Scientist: The target is a type II toxin-antitoxin system RelE/ParE family toxin from Pseudonocardiales: MYRVVTYPEASDQIDELPPHLLGDYARALDVLAAAPWDGPPHNANNPDAEVRRWLFGPLGVGQVLYLVLEREREVHVLRVVWLELPDD

The starting binder is a nanobody: QVQLQESGGGLVQPGGSLRLSCAASGSISSKFIVGWYRQTPGNQRELVATITSRGYTDYADSLKGRFTISRENAENTVYLQMNSLKPEDTAIYYCKYWPLGYGPGGGAYWGQGTQVTVSS

Folding the sequences together gives this model.
């Protein structure tokens, strides 16, 4: 298991996370703690990079940007962003 | 350091109710997520409900309407009210705490679990 560490910018973003995405975000954290390398690289041109992204929520509207520190067995959550759905 | 203590489990008849408590102590962040999970033997832990320090909640779809997660602002305690309990709800219930502040040691913490058994 990897230890998940949340950075200040991500913490501020999570404070604004829409309630309907909260469960999906928590499930995303569980996946990142177990298998952080399963997320695609943030930069597709650098597929071995430690900076990766994980989509969550309906239609993949949410995204976690994170850094894998393999030697430390840590995942550092850098940013959490999401798209506002256009209806309603 | 954060320590979590679950309580409130036990034996209950089908249709009954229980309220689980998750008391957190130690260096508690002002920003956090708490989740309740449950686990049956031979299976992985299943997310039941989550709540943030701001009071935002979410639930597993299959449990909507029967379970309610809540917290007390001044207390570091999160509750799971479970109503209309069924034998399928029998499991060990765990709370998990994600501190959302930054810095070293901000990883998630698990409680030890509390057994819930729904049987006549």
């Amino acid at each position: 298991m990897y230890r998940v560490v949340t950075y200040p910018e991500a913490s501020d973003q999570i404070d604004e996370l829409p309630p309907h995405l909260l469960g999906d975000y928590a499930r995303a954290l569980d996946v990142l703690a177990a298998a952080p390398w399963d997320g695609p690289p943030h930069n597709a041109n650098n597929p071995d990079a430690e900076v990766r992204r994980w989509l969550f929520g309906p239609l993949g509207v949410g995204q976690v940007l994170y850094l894998v520190l393999e030697r430390e067995r840590e995942v550092h959550v850098l940013r959490v962003v999401w798209l506002e759905l256009p209806d309603d | 350091q954060v320590q979590l203590q679950e309580s409130g489990g036990g034996l209950v008849q089908p249709g009954g109710s229980l309220r689980l408590s998750c008391a957190a102590s130690g260096s508690i962040s002002s920003k956090f997520i708490v989740g309740w999970y449950r686990q049956t033997p031979g299976n992985q832990r299943e997310l039941v409900a989550t709540i943030t320090s701001r009071g935002y909640t979410d639930y597993a779809d299959s449990l909507k309407g029967r379970f309610t997660i809540s917290r007390e602002n001044a207390e570091n305690t999160v509750y799971l009210q479970m109503n209309s309990l069924k034998p399928e709800d029998t499991a060990i219930y765990y709370c998990k705490y994600w501190p959302l502040g930054y810095g070293p040691g901000g990883g998630a913490y698990w409680g030890q679990g509390t057994q819930v058994t729904v049987s006549s």

Residues are numbered sequentially along each chain, not by an antibody scheme. How does this design sit on the toxin?

Colleague: It has no reliable placement, so no contacts can be assigned. Every structure and outcome here reflects a computed picture of the interface rather than a measurement.

Scientist: What happens on changing the binder's arginine 54 to tyrosine, in CDR2, the second binding loop?

Colleague: Computed binding goes down. A flexible, positive side chain becomes a neutral aromatic one, but neither version has a dependable pose to explain the loss. The starting sequence remains the working design.

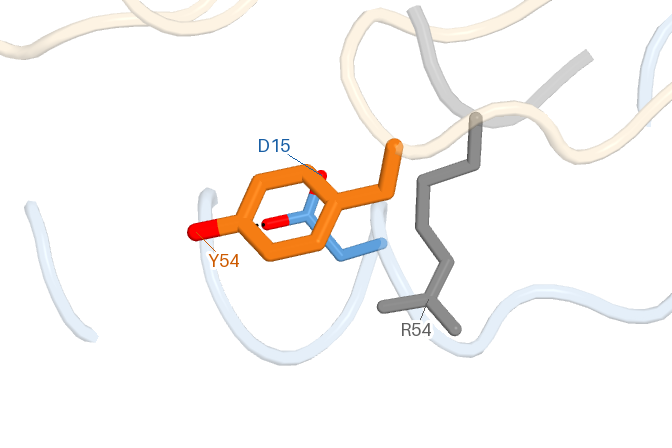
Arginine 54 to tyrosine near target Asp15, with the old side chain gray, the new one orange and the target blue. Only one of the repeated predictions is pictured each time, with dashes for its possible hydrogen bonds; only those that persist from model to model count as bonds in the text.

Scientist: And aspartate 58 to tyrosine, in the same loop?

Colleague: Predicted affinity stays about level. Trading a negative charge for a large ring leaves the placement uncertain, and Asp58 stays.

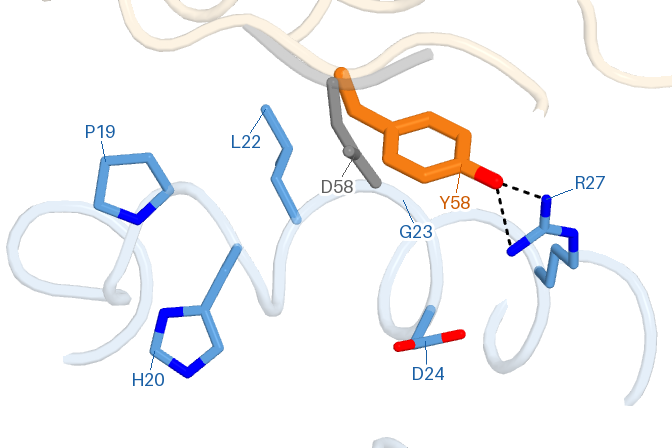
Aspartate 58 to tyrosine, with target Pro19, His20, Leu22, Gly23, Asp24 and Arg27.

Scientist: In the third loop, CDR3, what about tyrosine 102 to arginine?

Colleague: Computed binding is essentially unchanged. A positive charge replaces the ring without settling the nanobody, so the mutation is dropped.

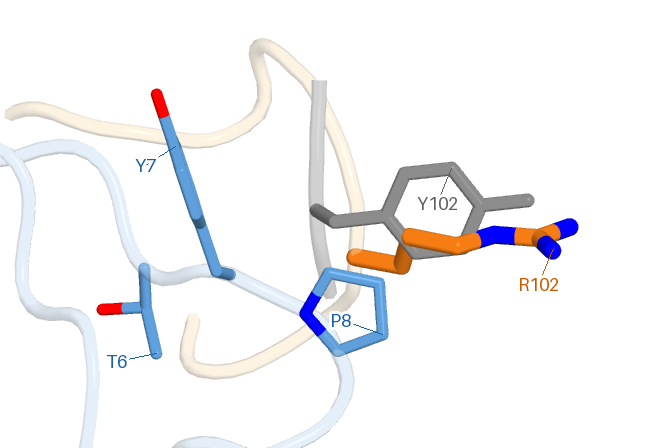
Tyrosine 102 to arginine, with target Thr6, Tyr7 and Pro8.

Scientist: Does changing proline 104 to valine matter?

Colleague: The mutant is predicted to bind about as well. Valine removes proline's constraint on the CDR3 backbone, yet no clear pose emerges. Pro104 stays.

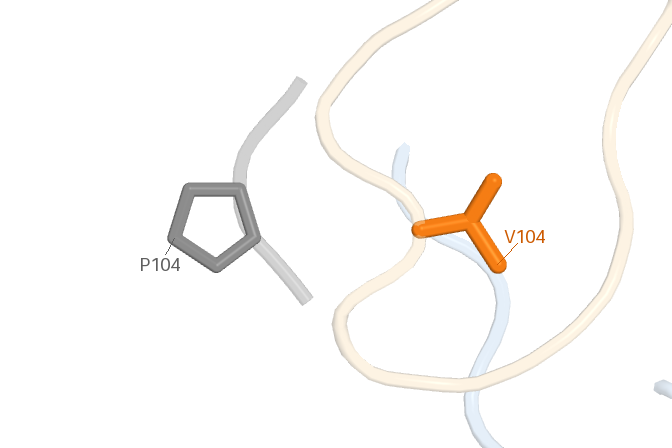
Proline 104 to valine, with the old binder laid onto the new pose and no target residue close enough to draw.

Scientist: How about glycine 107 to histidine?

Colleague: Predicted affinity hardly moves. CDR3 gains a polar ring where it had no side chain, but the placement remains unresolved and glycine is retained.

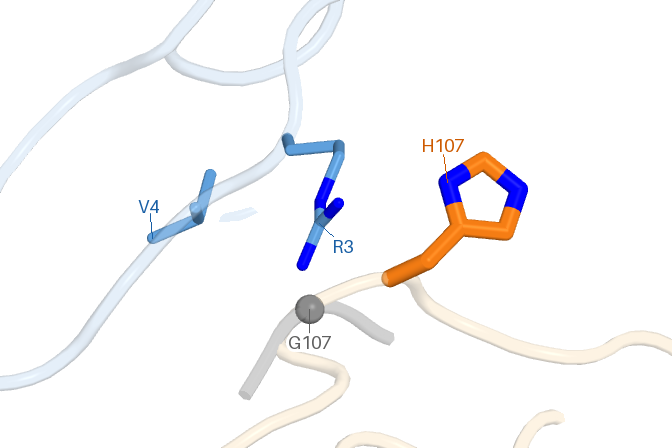
Glycine 107 to histidine, with target Arg3 and Val4.

Scientist: Back in CDR2, threonine 57 to leucine?

Colleague: Computed binding is much the same. The larger, more hydrophobic side chain brings no definite interface and is not kept.

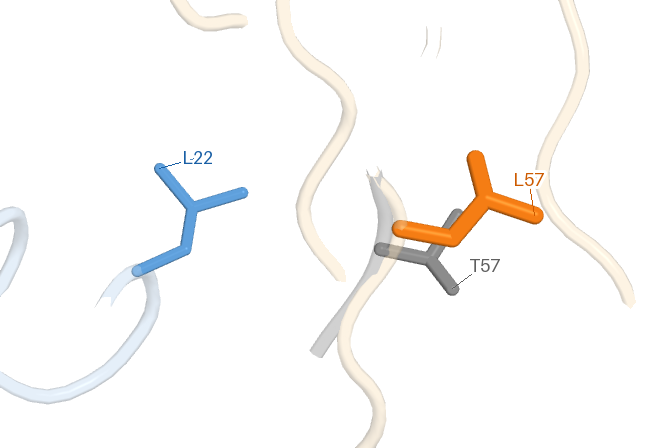
Threonine 57 to leucine, with target Leu22.

Scientist: What does aspartate 58 to valine do?

Colleague: It makes a poorer predicted binder, so Asp58 stays. A branched hydrocarbon replaces the carboxylate, though with neither pose trustworthy, the cause is unclear.

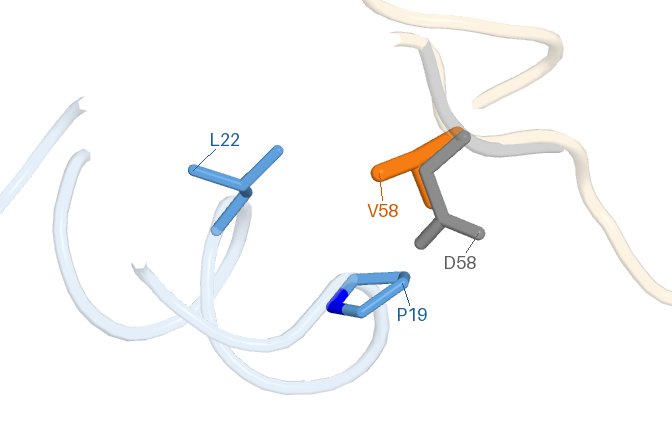
Aspartate 58 to valine, with target Pro19 and Leu22 and the old binder laid onto the new pose.

Scientist: And lysine 31 to leucine, in CDR1?

Colleague: Predicted affinity holds roughly steady. The nanobody has no settled position with or without this positive charge, and Lys31 remains.

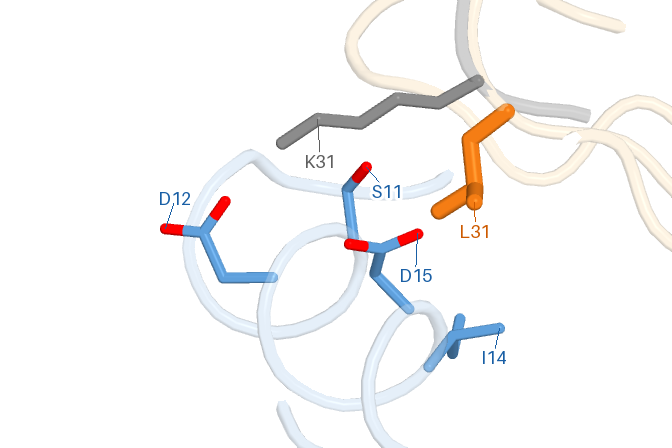
Lysine 31 to leucine, with target Ser11, Asp12, Ile14 and Asp15.

Scientist: What about glycine 101 to proline?

Colleague: This mutant is predicted to bind more weakly and is set aside. Proline may restrict a shape CDR3 needs, but there are no reliable contacts to confirm that.

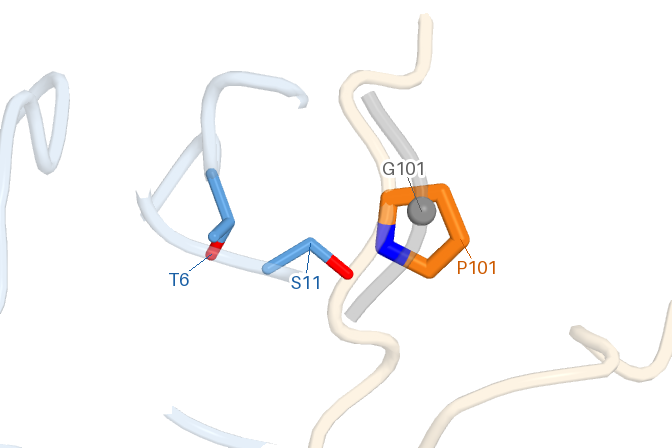
Glycine 101 to proline, with target Thr6 and Ser11.

Scientist: And glycine 107 to lysine?

Colleague: Computed binding shows little change. A long, positive side chain leaves the pose undetermined, and the working design is still the starting sequence.

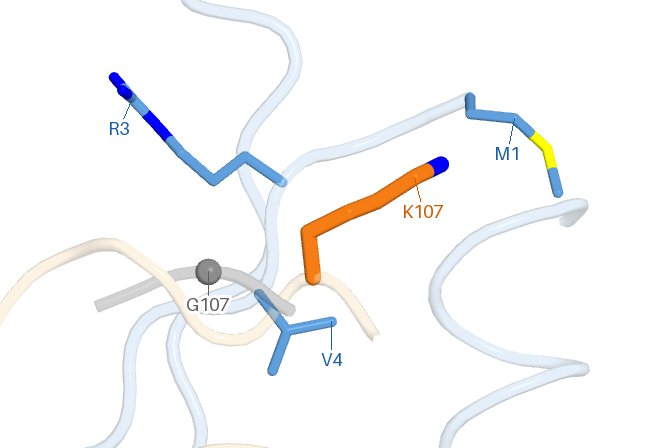
Glycine 107 to lysine, with target Met1, Arg3 and Val4.

Scientist: What about its neighbour, glycine 106 to alanine?

Colleague: Predicted affinity rises sharply. The nanobody now has a defined pose, in which Ala106 makes a backbone hydrogen bond to target Arg3 and rests against Val5, both in a strand. Alanine's methyl group suits the hydrophobic valine and also limits backbone freedom, so it may hold CDR3 in a shape that fits the strand. This mutant becomes the working design.

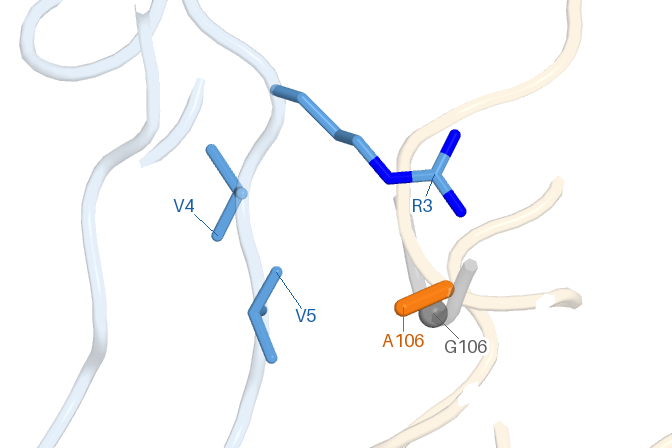
Glycine 106 to alanine, with target Arg3, Val4 and Val5.

Scientist: On that background, how does aspartate 58 to leucine fare?

Colleague: It is a far poorer predicted binder. Asp58 lies against target Pro19, His20 and Leu22 and hydrogen bonds to the backbone of Gly23, in a helical stretch. With leucine, the whole placement becomes uncertain. Its side chain cannot make that hydrogen bond, which may contribute, and Asp58 stays.

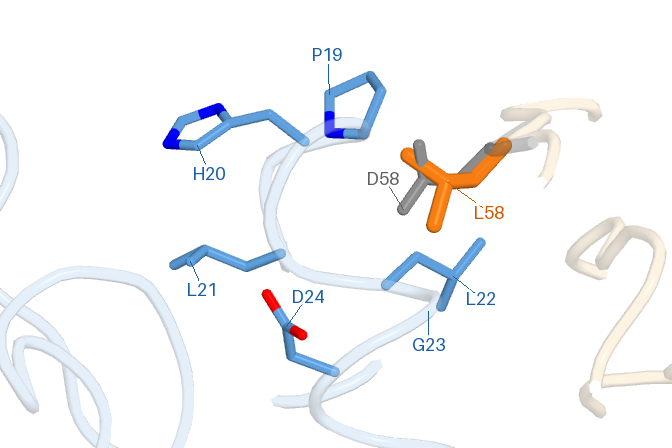
Aspartate 58 to leucine, with the target stretch from Pro19 to Asp24.

Scientist: And glycine 103 to methionine?

Colleague: Computed binding goes down steeply. Gly103 only grazes target Arg3, and methionine finds no lasting contact. Meanwhile binder Ala106 loses its hold on Arg3 and Val5, and binder Gly107 loses its backbone hydrogen bond with target Val4. The loop probably needs glycine's flexibility or small size here to lie along the strand, and Gly103 is retained.

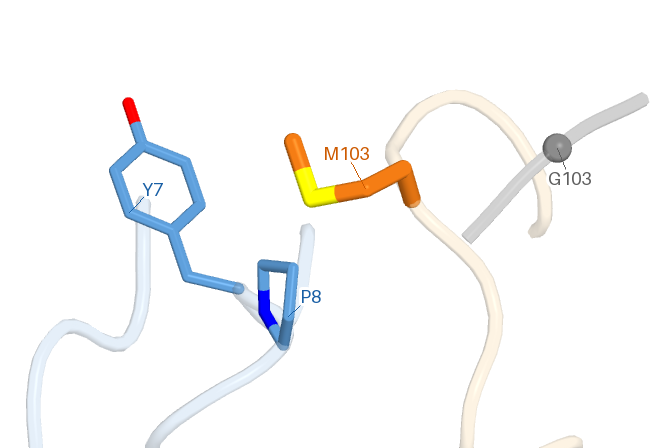
Glycine 103 to methionine, with target Tyr7 and Pro8 and the old binder laid onto the new pose.

Scientist: What comes of threonine 57 to tryptophan?

Colleague: The mutant is predicted to bind much more weakly and is dropped. Tryptophan, like threonine, merely brushes target Pro19 and Leu22, while the binder's Asp58 loses its packing against Leu22. The bulky ring may disturb CDR2, though that small contact change hardly explains so large a loss.

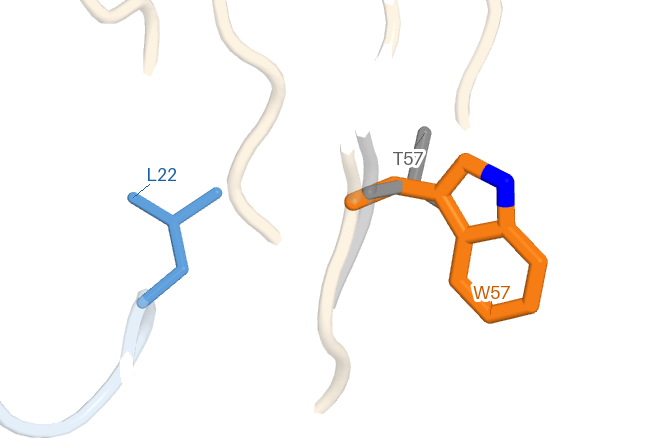
Threonine 57 to tryptophan, with target Leu22.

Scientist: How about tyrosine 102 to aspartate?

Colleague: Predicted affinity falls a long way. Tyr102 sits against target Val5 and Tyr7, and its backbone hydrogen bonds with that of Thr6. Aspartate keeps no stable contact, plausibly because a short, charged group suits this hydrophobic patch poorly. CDR2 suffers too: Arg54 loses a salt bridge to target Glu16, and Asp58 loses packing against target His20 and Leu22. Tyr102 stays.

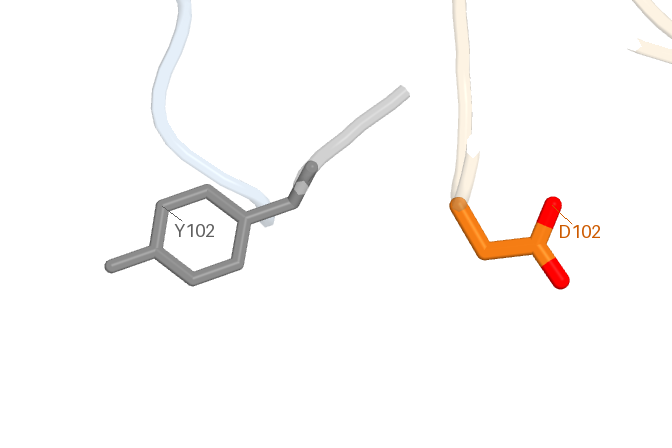
Tyrosine 102 to aspartate, with the old binder laid onto the new pose and no target residue close enough to draw.

Scientist: And alanine 108 to glutamine, also in CDR3?

Colleague: Computed binding goes up. Alanine has no consistent contact, whereas glutamine hydrogen bonds to the backbone of target Tyr2 and Val4 and leans against Val4. Its longer side chain ends in an amide that can both donate and accept hydrogen bonds, which likely suits the exposed backbone. Gln108 joins Ala106 in the working design.

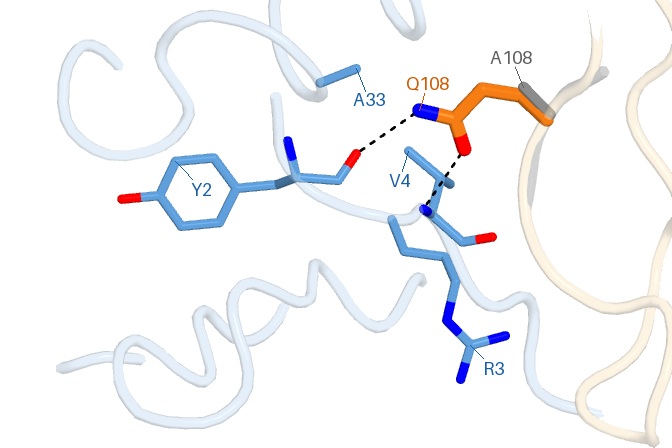
Alanine 108 to glutamine, with target Tyr2, Arg3, Val4 and Ala33.

Scientist: What about tyrosine 56 to serine, in CDR2?

Colleague: This mutant is predicted to bind more tightly and is kept. Tyrosine presses against target Pro19, while serine only skims Pro19 and Leu22. Binder Trp98 gains packing against target Asp30, and binder Arg54 loses its salt bridge to Glu16. The smaller residue may let the nanobody settle differently, but this mix of gains and losses does not clearly explain the result.

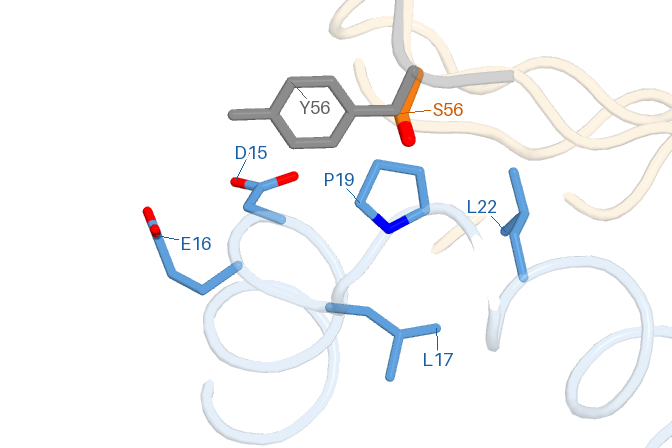
Tyrosine 56 to serine, with target Asp15, Glu16, Leu17, Pro19 and Leu22.

Scientist: Which design comes out best overall?

Colleague: The one combining glycine 106 to alanine, alanine 108 to glutamine and tyrosine 56 to serine. It is a far better predicted binder than the start, with a confidently modelled interface. Its sequence is: QVQLQESGGGLVQPGGSLRLSCAASGSISSKFIVGWYRQTPGNQRELVATITSRGSTDYADSLKGRFTISRENAENTVYLQMNSLKPEDTAIYYCKYWPLGYGPGAGQYWGQGTQVTVSS

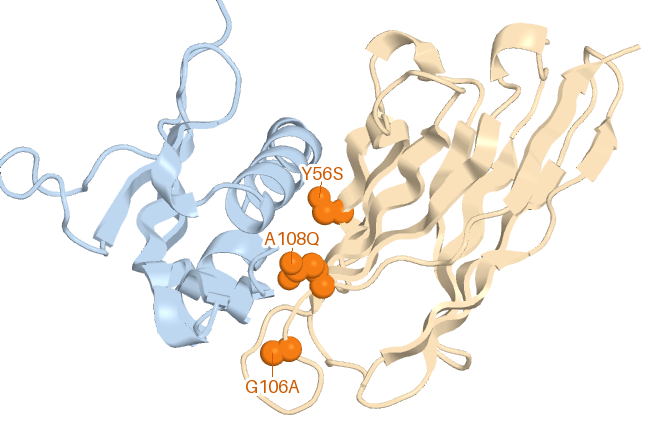
The final complex, with the target pale blue, the binder pale orange and the side chains that differ from the start as orange spheres.

Scientist: So what does this target want from a binder?

Colleague: The predictions favor a CDR3 that lies along the target strand from Arg3 to Thr6. Small Ala106 and Gly107 provide backbone hydrogen bonds, and Gln108 adds an amide that reaches the target backbone. Hydrophobic side chains pack nearby: Tyr102 against target Val5 and Pro8, Leu100 against Thr6 and Ile14, and Trp98 against Val4, Leu29 and Asp30.

On the target's helices, they favor positive side chains opposite the acids. Binder Lys31 pairs with Asp12 and Asp15, Arg54 with Asp15, and Lys96 with Asp30, which also hydrogen bonds to framework Tyr37. Binder Asp58 bonds to the Gly23 backbone, Thr50 and Thr52 cover Leu22, Ile33 meets Tyr25, and framework Leu47 meets Gly23 and Arg27. Many of these contacts are not tested individually. At binder position 56, small serine is preferred to tyrosine.

The predictions disfavor valine or leucine at binder position 58, tryptophan at 57, aspartate at 102 and methionine at 103, as well as tyrosine at 54 and proline at 101 in the starting design. Mutations that make little difference before a pose exists should not be assumed harmless once the interface has formed.